# Side-chain swaps in a nanobody against a hemerythrin domain protein

The starting design was a 117-residue nanobody, modelled against a helical surface of a hemerythrin HHE cation binding domain-containing protein from Eubacteriales. Nothing was measured in a laboratory: every structure and every outcome was computed.

Target sequence: MRNLDLLRRQHDEILAIIGDIEGLIRKNDPAKTAPEMALAVNTLSGKLKMHLLSEDQHLYPALMDSSDPALKSTASDFYAEMGHLAETFAKFVQDYNVPAKILRDTGKFAADSKKVFDAVKNRISRESSRLYPLAEG

Starting design: DVQLVESGGGVVQPGGSLRLSCVASGYPVSLLRVGWYRQAPGKEREKVAHINRYGFTEYADSAKGRFTISRDESKNTVYLQMNSLRPEDTAAYYCRAFILKLLALYWGQGTLVTVSS

The two are predicted to dock like this:
């Protein structure tokens, strides 16, 4: 049985940083908050990389080696989606990893953040309810 | 750094075939998520096909049944076999690699495919 407690803790850390960025956006004072938002974007990037690495090294190899075709199919779908989400997130970080980039178009930053953060939250929820239970079997 | 070099583009008549190659250097292709994209003049770049680390493939609707993405790890190369080509397949074709654990994207310079009579 793999220890999924680390993966769940990483989820909590990711959600907390997302909440911090969302709170900064709600202040609607980007000239003042852009440095802190850029720092939080970079911190989120590091936490998400560590989480994806943890899953890629330990969780997915085990699921993909299963003899159960339904389990492999579910794991494969989650893995493909993780790849798509990770690519979208990498672009988001590149676009907003310093204050000047955020200030270039703060409305676009807020809109892009909402799309990416909603996708990450949805993914975390589905990992907890669907993917991780498969690994516990 | 990963570098990608596409080749195999050219001019072909409708119904013809081409095989595009994307040679990767600097990273094992077996650890990459690799995709083919295309951009026709005046249009946005669109996904055509991709292959993940485990060999699973996905195709755009326009490519299903006609195009096949594959990987040769010994040559560190990803291929796109394009059959039954149509004039609407005319575009610049780009290879893109993504390294999941680094959250890093790499593009090739592209290879031009022209389908005309």
């Amino acid at each position: 049985m793999r220890n999924l407690d680390l993966l769940r803790r990483q989820h909590d850390e990711i959600l907390a940083i997302i909440g911090d960025i969302e709170g900064l956006i709600r202040k609607n004072d980007p000239a003042k908050t852009a440095p802190e938002m850029a720092l939080a974007v970079n911190t989120l990037s590091g936490k998400l990389k560590m989480h994806l690495l943890s899953e890629d090294q330990h969780l997915y190899p085990a699921l993909m080696d299963s003899s159960d075709p339904a389990l492999k199919s579910t794991a494969s779908d989650f893995y493909a989606e993780m790849g798509h989400l990770a690519e979208t997130f990498a672009k988001f970080v590149q676009d907003y990893n310093v204050p000047a980039k955020i200030l270039r178009d703060t409305g676009k930053f807020a809109a892009d953040s909402k799309k990416v953060f909603d996708a990450v939250k949805n993914r975390i929820s589905r990992e907890s309810s669907r993917l991780y239970p498969l690994a516990e079997g | 750094d990963v570098q990608l070099v596409e080749s195999g583009g050219g001019v072909v008549q409708p119904g013809g075939s081409l095989r595009l190659s994307c040679v990767a250097s600097g990273y094992p292709v077996s650890l990459l998520r690799v995709g083919w994209y295309r951009q026709a003049p005046g249009k946005e770049r669109e996904k055509v096909a991709h292959i993940n680390r485990y060999g699973f493939t996905e195709y755009a609707d326009s490519a299903k049944g006609r195009f096949t993405i594959s990987r040769d790890e010994s040559k560190n190369t990803v291929y796109l076999q394009m059959n039954s080509l149509r004039p609407e397949d005319t575009a610049a074709y780009y290879c893109r690699a993504f390294i999941l654990k680094l959250l890093a994207l790499y593009w090739g310079q592209g290879t031009l495919v022209t389908v005309s009579s």

Numbering runs sequentially along each chain, not by an antibody scheme, and residues belong to the binder unless marked as the target's.

R33 in CDR1 and R96 in CDR3 formed salt bridges with target E87, while R33, K47 and E58 hydrogen-bonded to target H84. In CDR2, R53 paired with target D56, and N52, Y54 and F56 covered a patch made of target M64, S76 and Y79. CDR3 laid F98 across target A86, E87 and A90, with L100, K101, L103 and L105 extending the contact.

(1) Next to the running best, then the starting design, the F98L/K101R/L103P variant was predicted to bind worse. These CDR3 positions had covered the surface around target A86, L53 and K49, and the variant could not be placed reliably. Loss of the aromatic ring or a proline constraint on the loop may have been responsible, but the swaps were not separated.

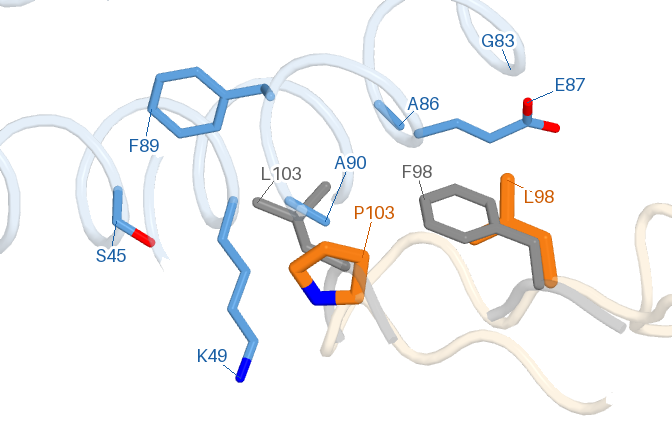
L103P and F98L near target K49, A86, E87, F89 and A90, with old side chains in gray, new ones in orange and target residues in blue. The close-ups each come from a single predicted structure, whose polar contacts are dashed; the description keeps to bonds found in a majority of the models.

(2) Put simply, R33Y with N52S made the binder stick less tightly in the prediction. R33 had engaged target G83, H84 and E87, and N52 had rested on target Y79. No dependable binding geometry emerged. Tyrosine cannot replace a salt bridge, which is a plausible cause, although N52S may have contributed.

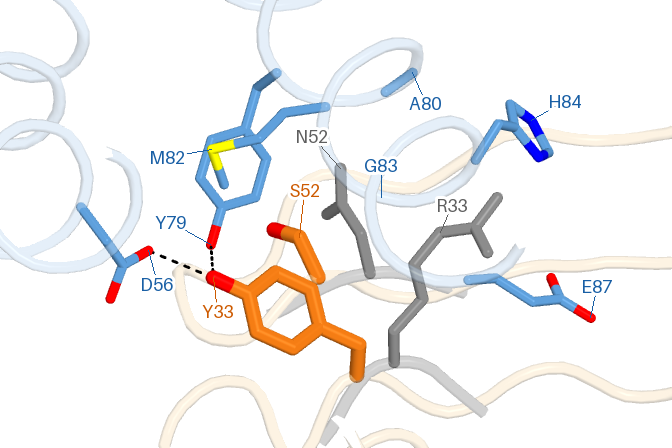
R33Y and N52S near target Y79, G83, H84 and E87.

(3) For the R53T/L105T variant, the computed strength of binding persisted. T53 exchanged the salt bridge to target D56 for a hydrogen bond to target Y79, and position 105 lost its contact with target E87. The salt bridge thus appeared dispensable in this setting, perhaps because the new bond compensated. Neither swap was kept.

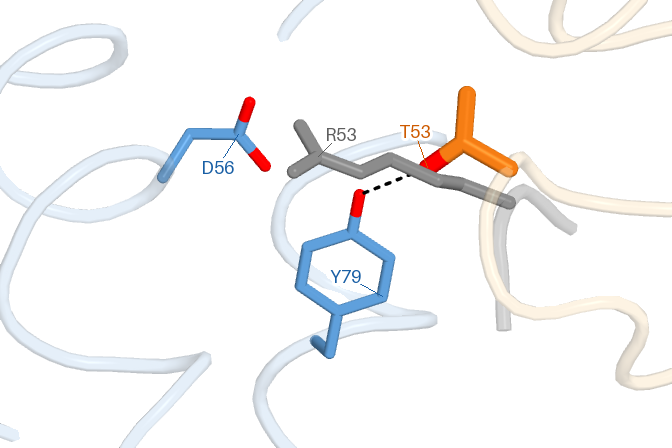
R53T beside target D56 and Y79.

(4) When R53F and F56Y were tried, modelled binding dropped. The swaps removed the charge facing target D56 and added a hydroxyl to the ring lying on target M64 and S76. The variant's placement was uncertain. Because threonine had been tolerated at 53, aromatic bulk there or the change at 56 seemed likelier causes than lost charge alone.

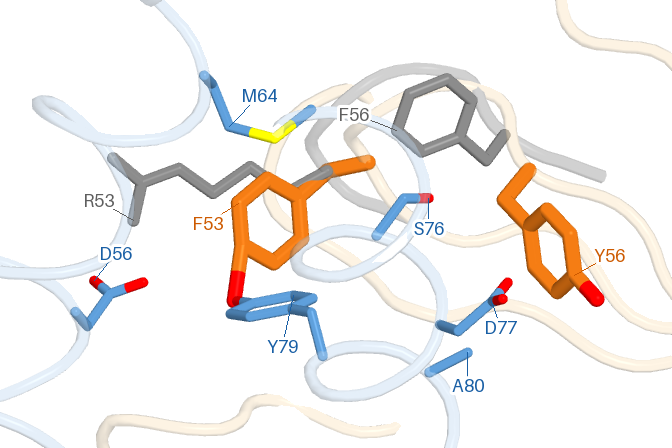
F56Y and R53F near target D56, M64, S76 and Y79.

(5) L105F yielded a binder predicted to grip the target more firmly than the running best. Leucine at this CDR3 position had touched only target E87, whereas phenylalanine also reached target A90. The broader ring probably covered more of the helix, where a small alanine leaves room for close approach. Elsewhere, R53 gained contact with target Y79 and L100 with target L52, while R33 let go of target H84. The swap was carried forward.

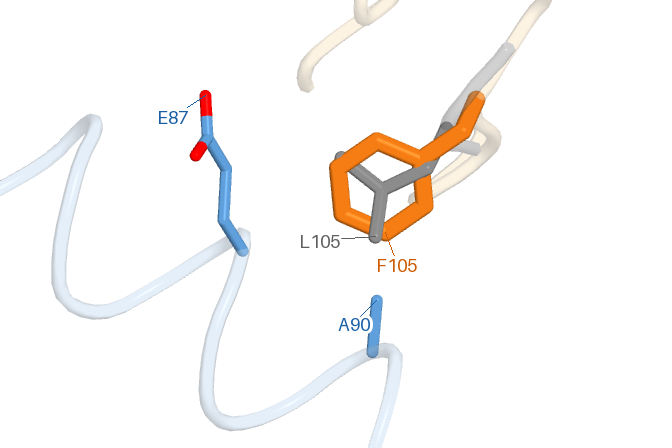
L105F beside target E87 and A90.

(6) Next to the running best, the H50N/R53Y/Y54W variant was expected to bind far worse. H50 had only grazed target E87, but R53 had bonded to target D56, and Y54 had lain against target M64 and Y79. No convincing complex was obtained. Larger rings side by side may have crowded CDR2, though no single swap could be blamed.

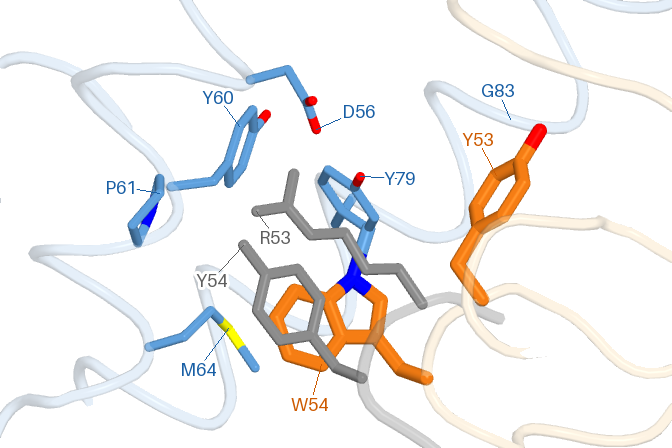
Y54W and R53Y near target D56, P61, M64 and Y79.

(7) Y54R with K101E made the modelled binder stick more tightly. R54 preserved the packing on target M64 and Y79 and added a salt bridge to target D65, while E101 touched target L53 as the lysine had. Arginine plausibly suited a nonpolar patch with an acidic rim, since it has a long hydrocarbon stem and a charged tip. R33 also recovered its hydrogen bond to target H84. Both swaps were kept, with their separate shares unknown.

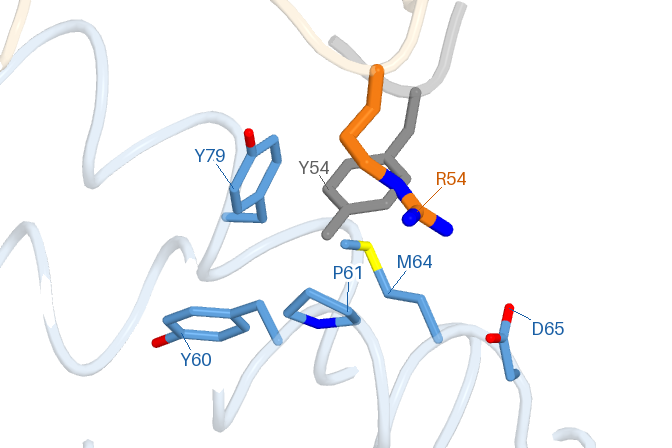
Y54R among target P61, M64, D65 and Y79.

(8) For the F56Q/I99A/A104L variant, the predicted strength of binding grew. Q56 replaced ring packing on target M64 and S76 with a hydrogen bond to the backbone of target S76. Positions 99 and 104 made no lasting target contact before or after, but neighbouring F105 now reached target K91. Either the new bond or an adjustment of CDR3 could explain the gain, and all three swaps entered the running best.

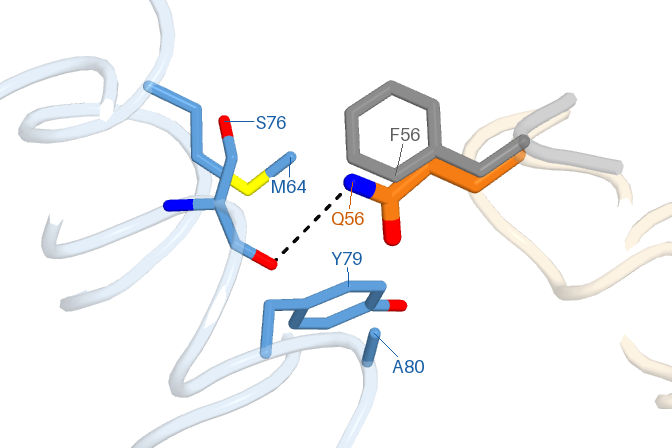
F56Q near target M64, S76, Y79 and A80.

(9) With R53H and L103R, computed binding fell steeply. R53 had paired with target D56, and L103 had leaned on target K49 and A90. The variant found no reliable position on the target. An arginine close to target K49 may have been repelled, and histidine may have fitted poorly at 53.

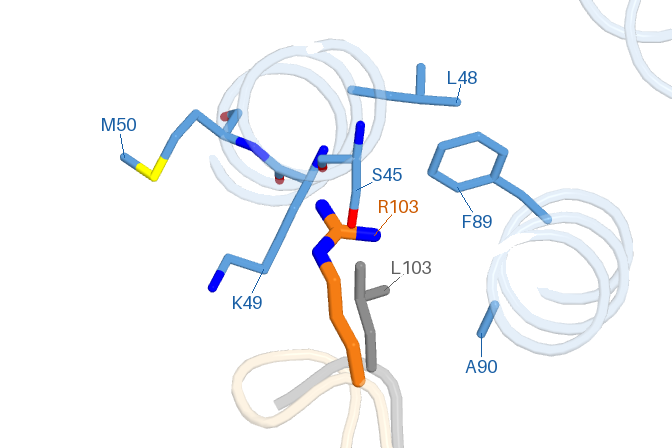
L103R near target K49, F89 and A90, with the variant laid onto the earlier design's pose.

(10) L31K yielded a binder expected to grip about as firmly as the running best. Neither leucine nor lysine at this CDR1 position stayed in touch with the target, which probably explains why the added charge mattered little. L100 picked up a contact with target L52, but the swap was not retained.

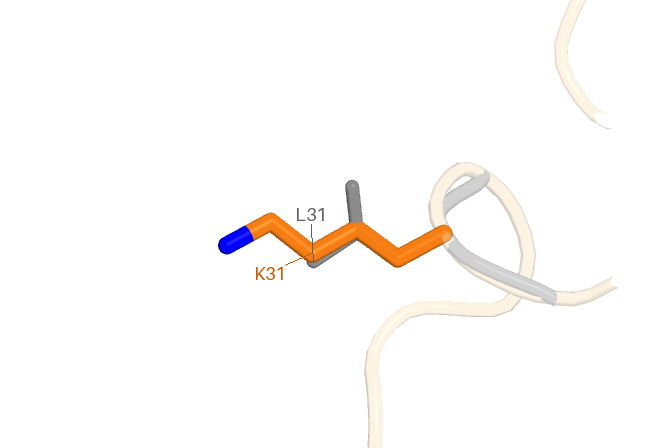
L31K, with no target residue close enough to be drawn.

(11) Next to the running best, the R54T/F98L/F105W variant was predicted to bind far worse. R54 had spanned target P61, M64, D65 and Y79, and the phenylalanines had covered the helix from target A86 to K91. New contacts could not be assigned with confidence. Threonine lacks arginine's reach and charge, and both CDR3 side chains changed shape, so several losses may have combined.

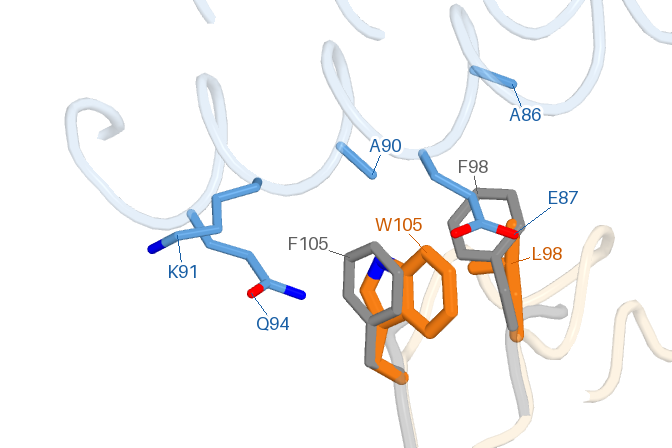
F105W and F98L near target A86, E87, A90 and K91, with the variant laid onto the earlier design's pose.

(12) Put simply, Q56W made the binder stick less tightly in the model. Tryptophan spread over target M64, S76, Y79 and A80 but gave up the hydrogen bond to the backbone of target S76. Together with variant 8, this suggested that a well-placed polar group served the site better than wider aromatic coverage. Q56 stayed.

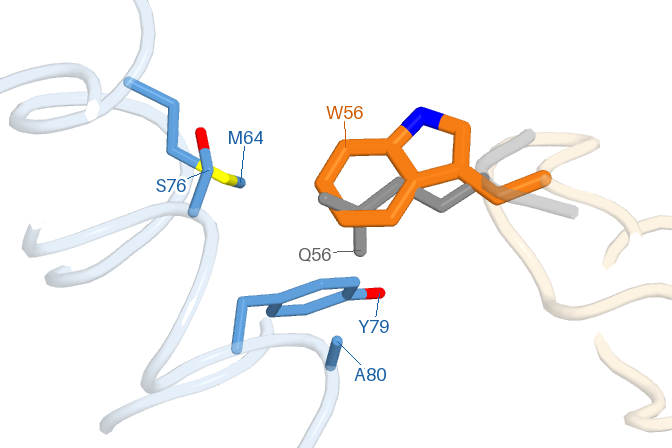
Q56W beside target M64, S76, Y79 and A80.

(13) For the N52D/L104F/F105Y variant, the computed strength of binding shrank. F104 and Y105 both reached target Q94, but Y105 left target E87 and A90 while staying on target K91. Position 52 remained at the margin of contact with target Y79. The ring's shift along the helix may have cost more than it gained, although the new charge at 52 could also have mattered.

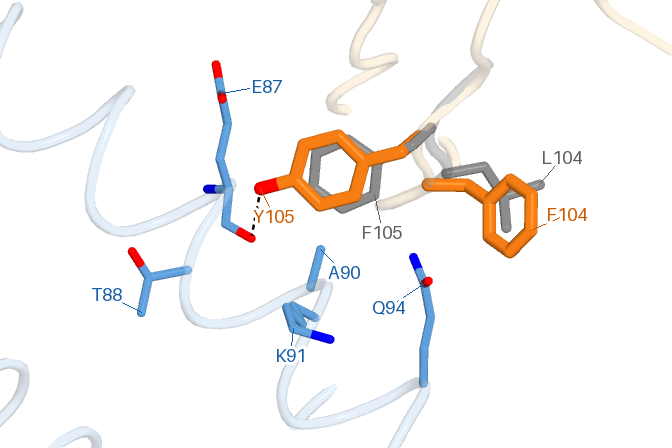
F105Y and L104F near target E87, A90, K91 and Q94.

(14) When L31K, A99N and L102T were tried, predicted binding dropped sharply. None of these positions had held a steady target contact, and the variant had no trustworthy placement, so contacts did not explain the result. L31K alone had been neutral, which pointed tentatively to a change in the shape of CDR3.

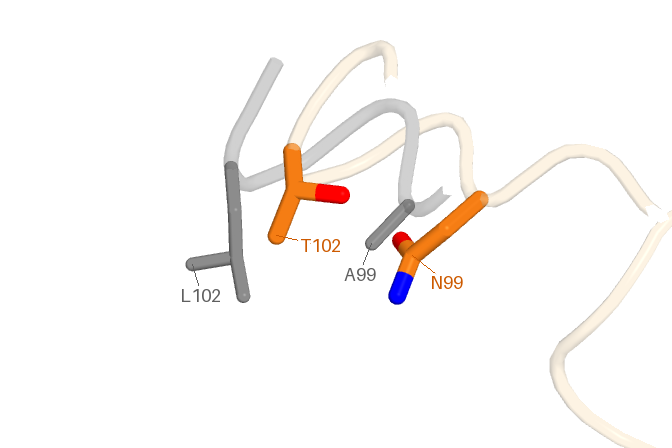
L102T and A99N, with no target residue close enough to be drawn.

(15) F98K yielded a binder modelled to grip far less firmly than the running best. The ring had lain over target A86, E87 and A90, and without it no well-defined complex was found. A flexible, charged lysine was probably a poor cover for this alanine-rich surface, even with an acidic residue nearby.

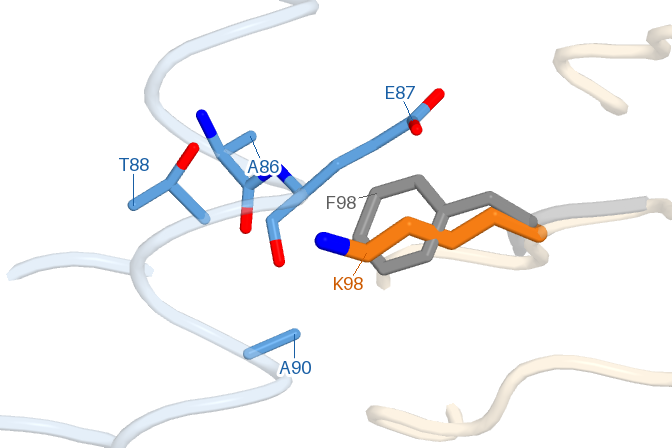
F98K near target A86, E87 and A90, with the variant laid onto the earlier design's pose.

(16) Next to the running best, the F98W variant was predicted to bind far worse. The swap offered a larger ring to target A86, E87 and A90, and the binder could no longer be positioned with confidence. Aromatic character alone was apparently insufficient, which suggested a site fitted to phenylalanine's size and shape.

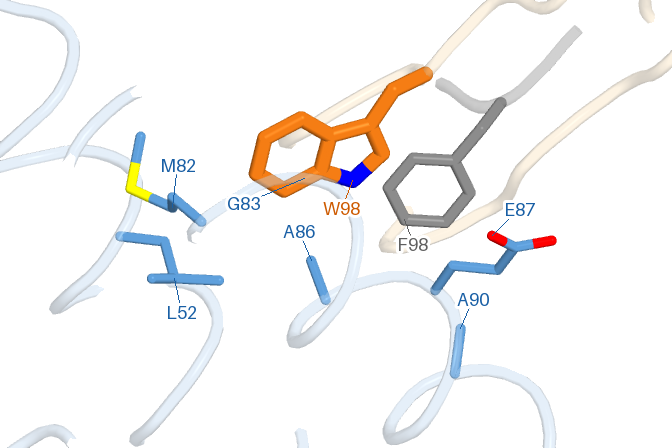
F98W near target G83, A86, E87 and A90.

The best design overall was variant 8, which carried Y54R, F56Q, I99A, K101E, A104L and L105F. It was predicted to bind far better than the starting design, and its interface was modelled with confidence.

Final design: DVQLVESGGGVVQPGGSLRLSCVASGYPVSLLRVGWYRQAPGKEREKVAHINRRGQTEYADSAKGRFTISRDESKNTVYLQMNSLRPEDTAAYYCRAFALELLLFYWGQGTLVTVSS

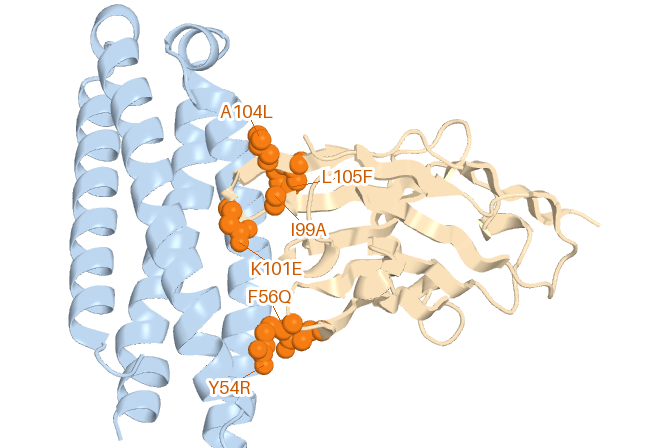
The whole final complex, with the target in pale blue, the binder in pale orange and side chains that differ from the start as orange spheres.

On the target helix running from A86 to K91, the predictions favored phenylalanine at binder positions 98 and 105, both supported by single swaps. Beside these, L100, E101 and L103 covered target K49, L53 and D56. Polar contacts surrounded this packing, with R33 and R96 paired to target E87, and R33 and E58 bonded to target H84. In CDR2, the favored side chains were glutamine at 56, for the backbone of target S76, and arginine at 54, for target M64, D65 and Y79, although R54 was never tested alone. Position 53 accepted arginine or, in one combination, threonine.

The predictions argued most directly against lysine or tryptophan at 98 and tryptophan at 56. Rings at 53, proline or arginine at 103, and tyrosine or tryptophan at 105 appeared only in combinations that lost ground, making them less certain warnings. Polar swaps at 99 and 102 also called for caution, even though those residues had no steady contact with the target. Overall, the predictions favored closely fitted nonpolar side chains with matched polar partners around them over added bulk alone.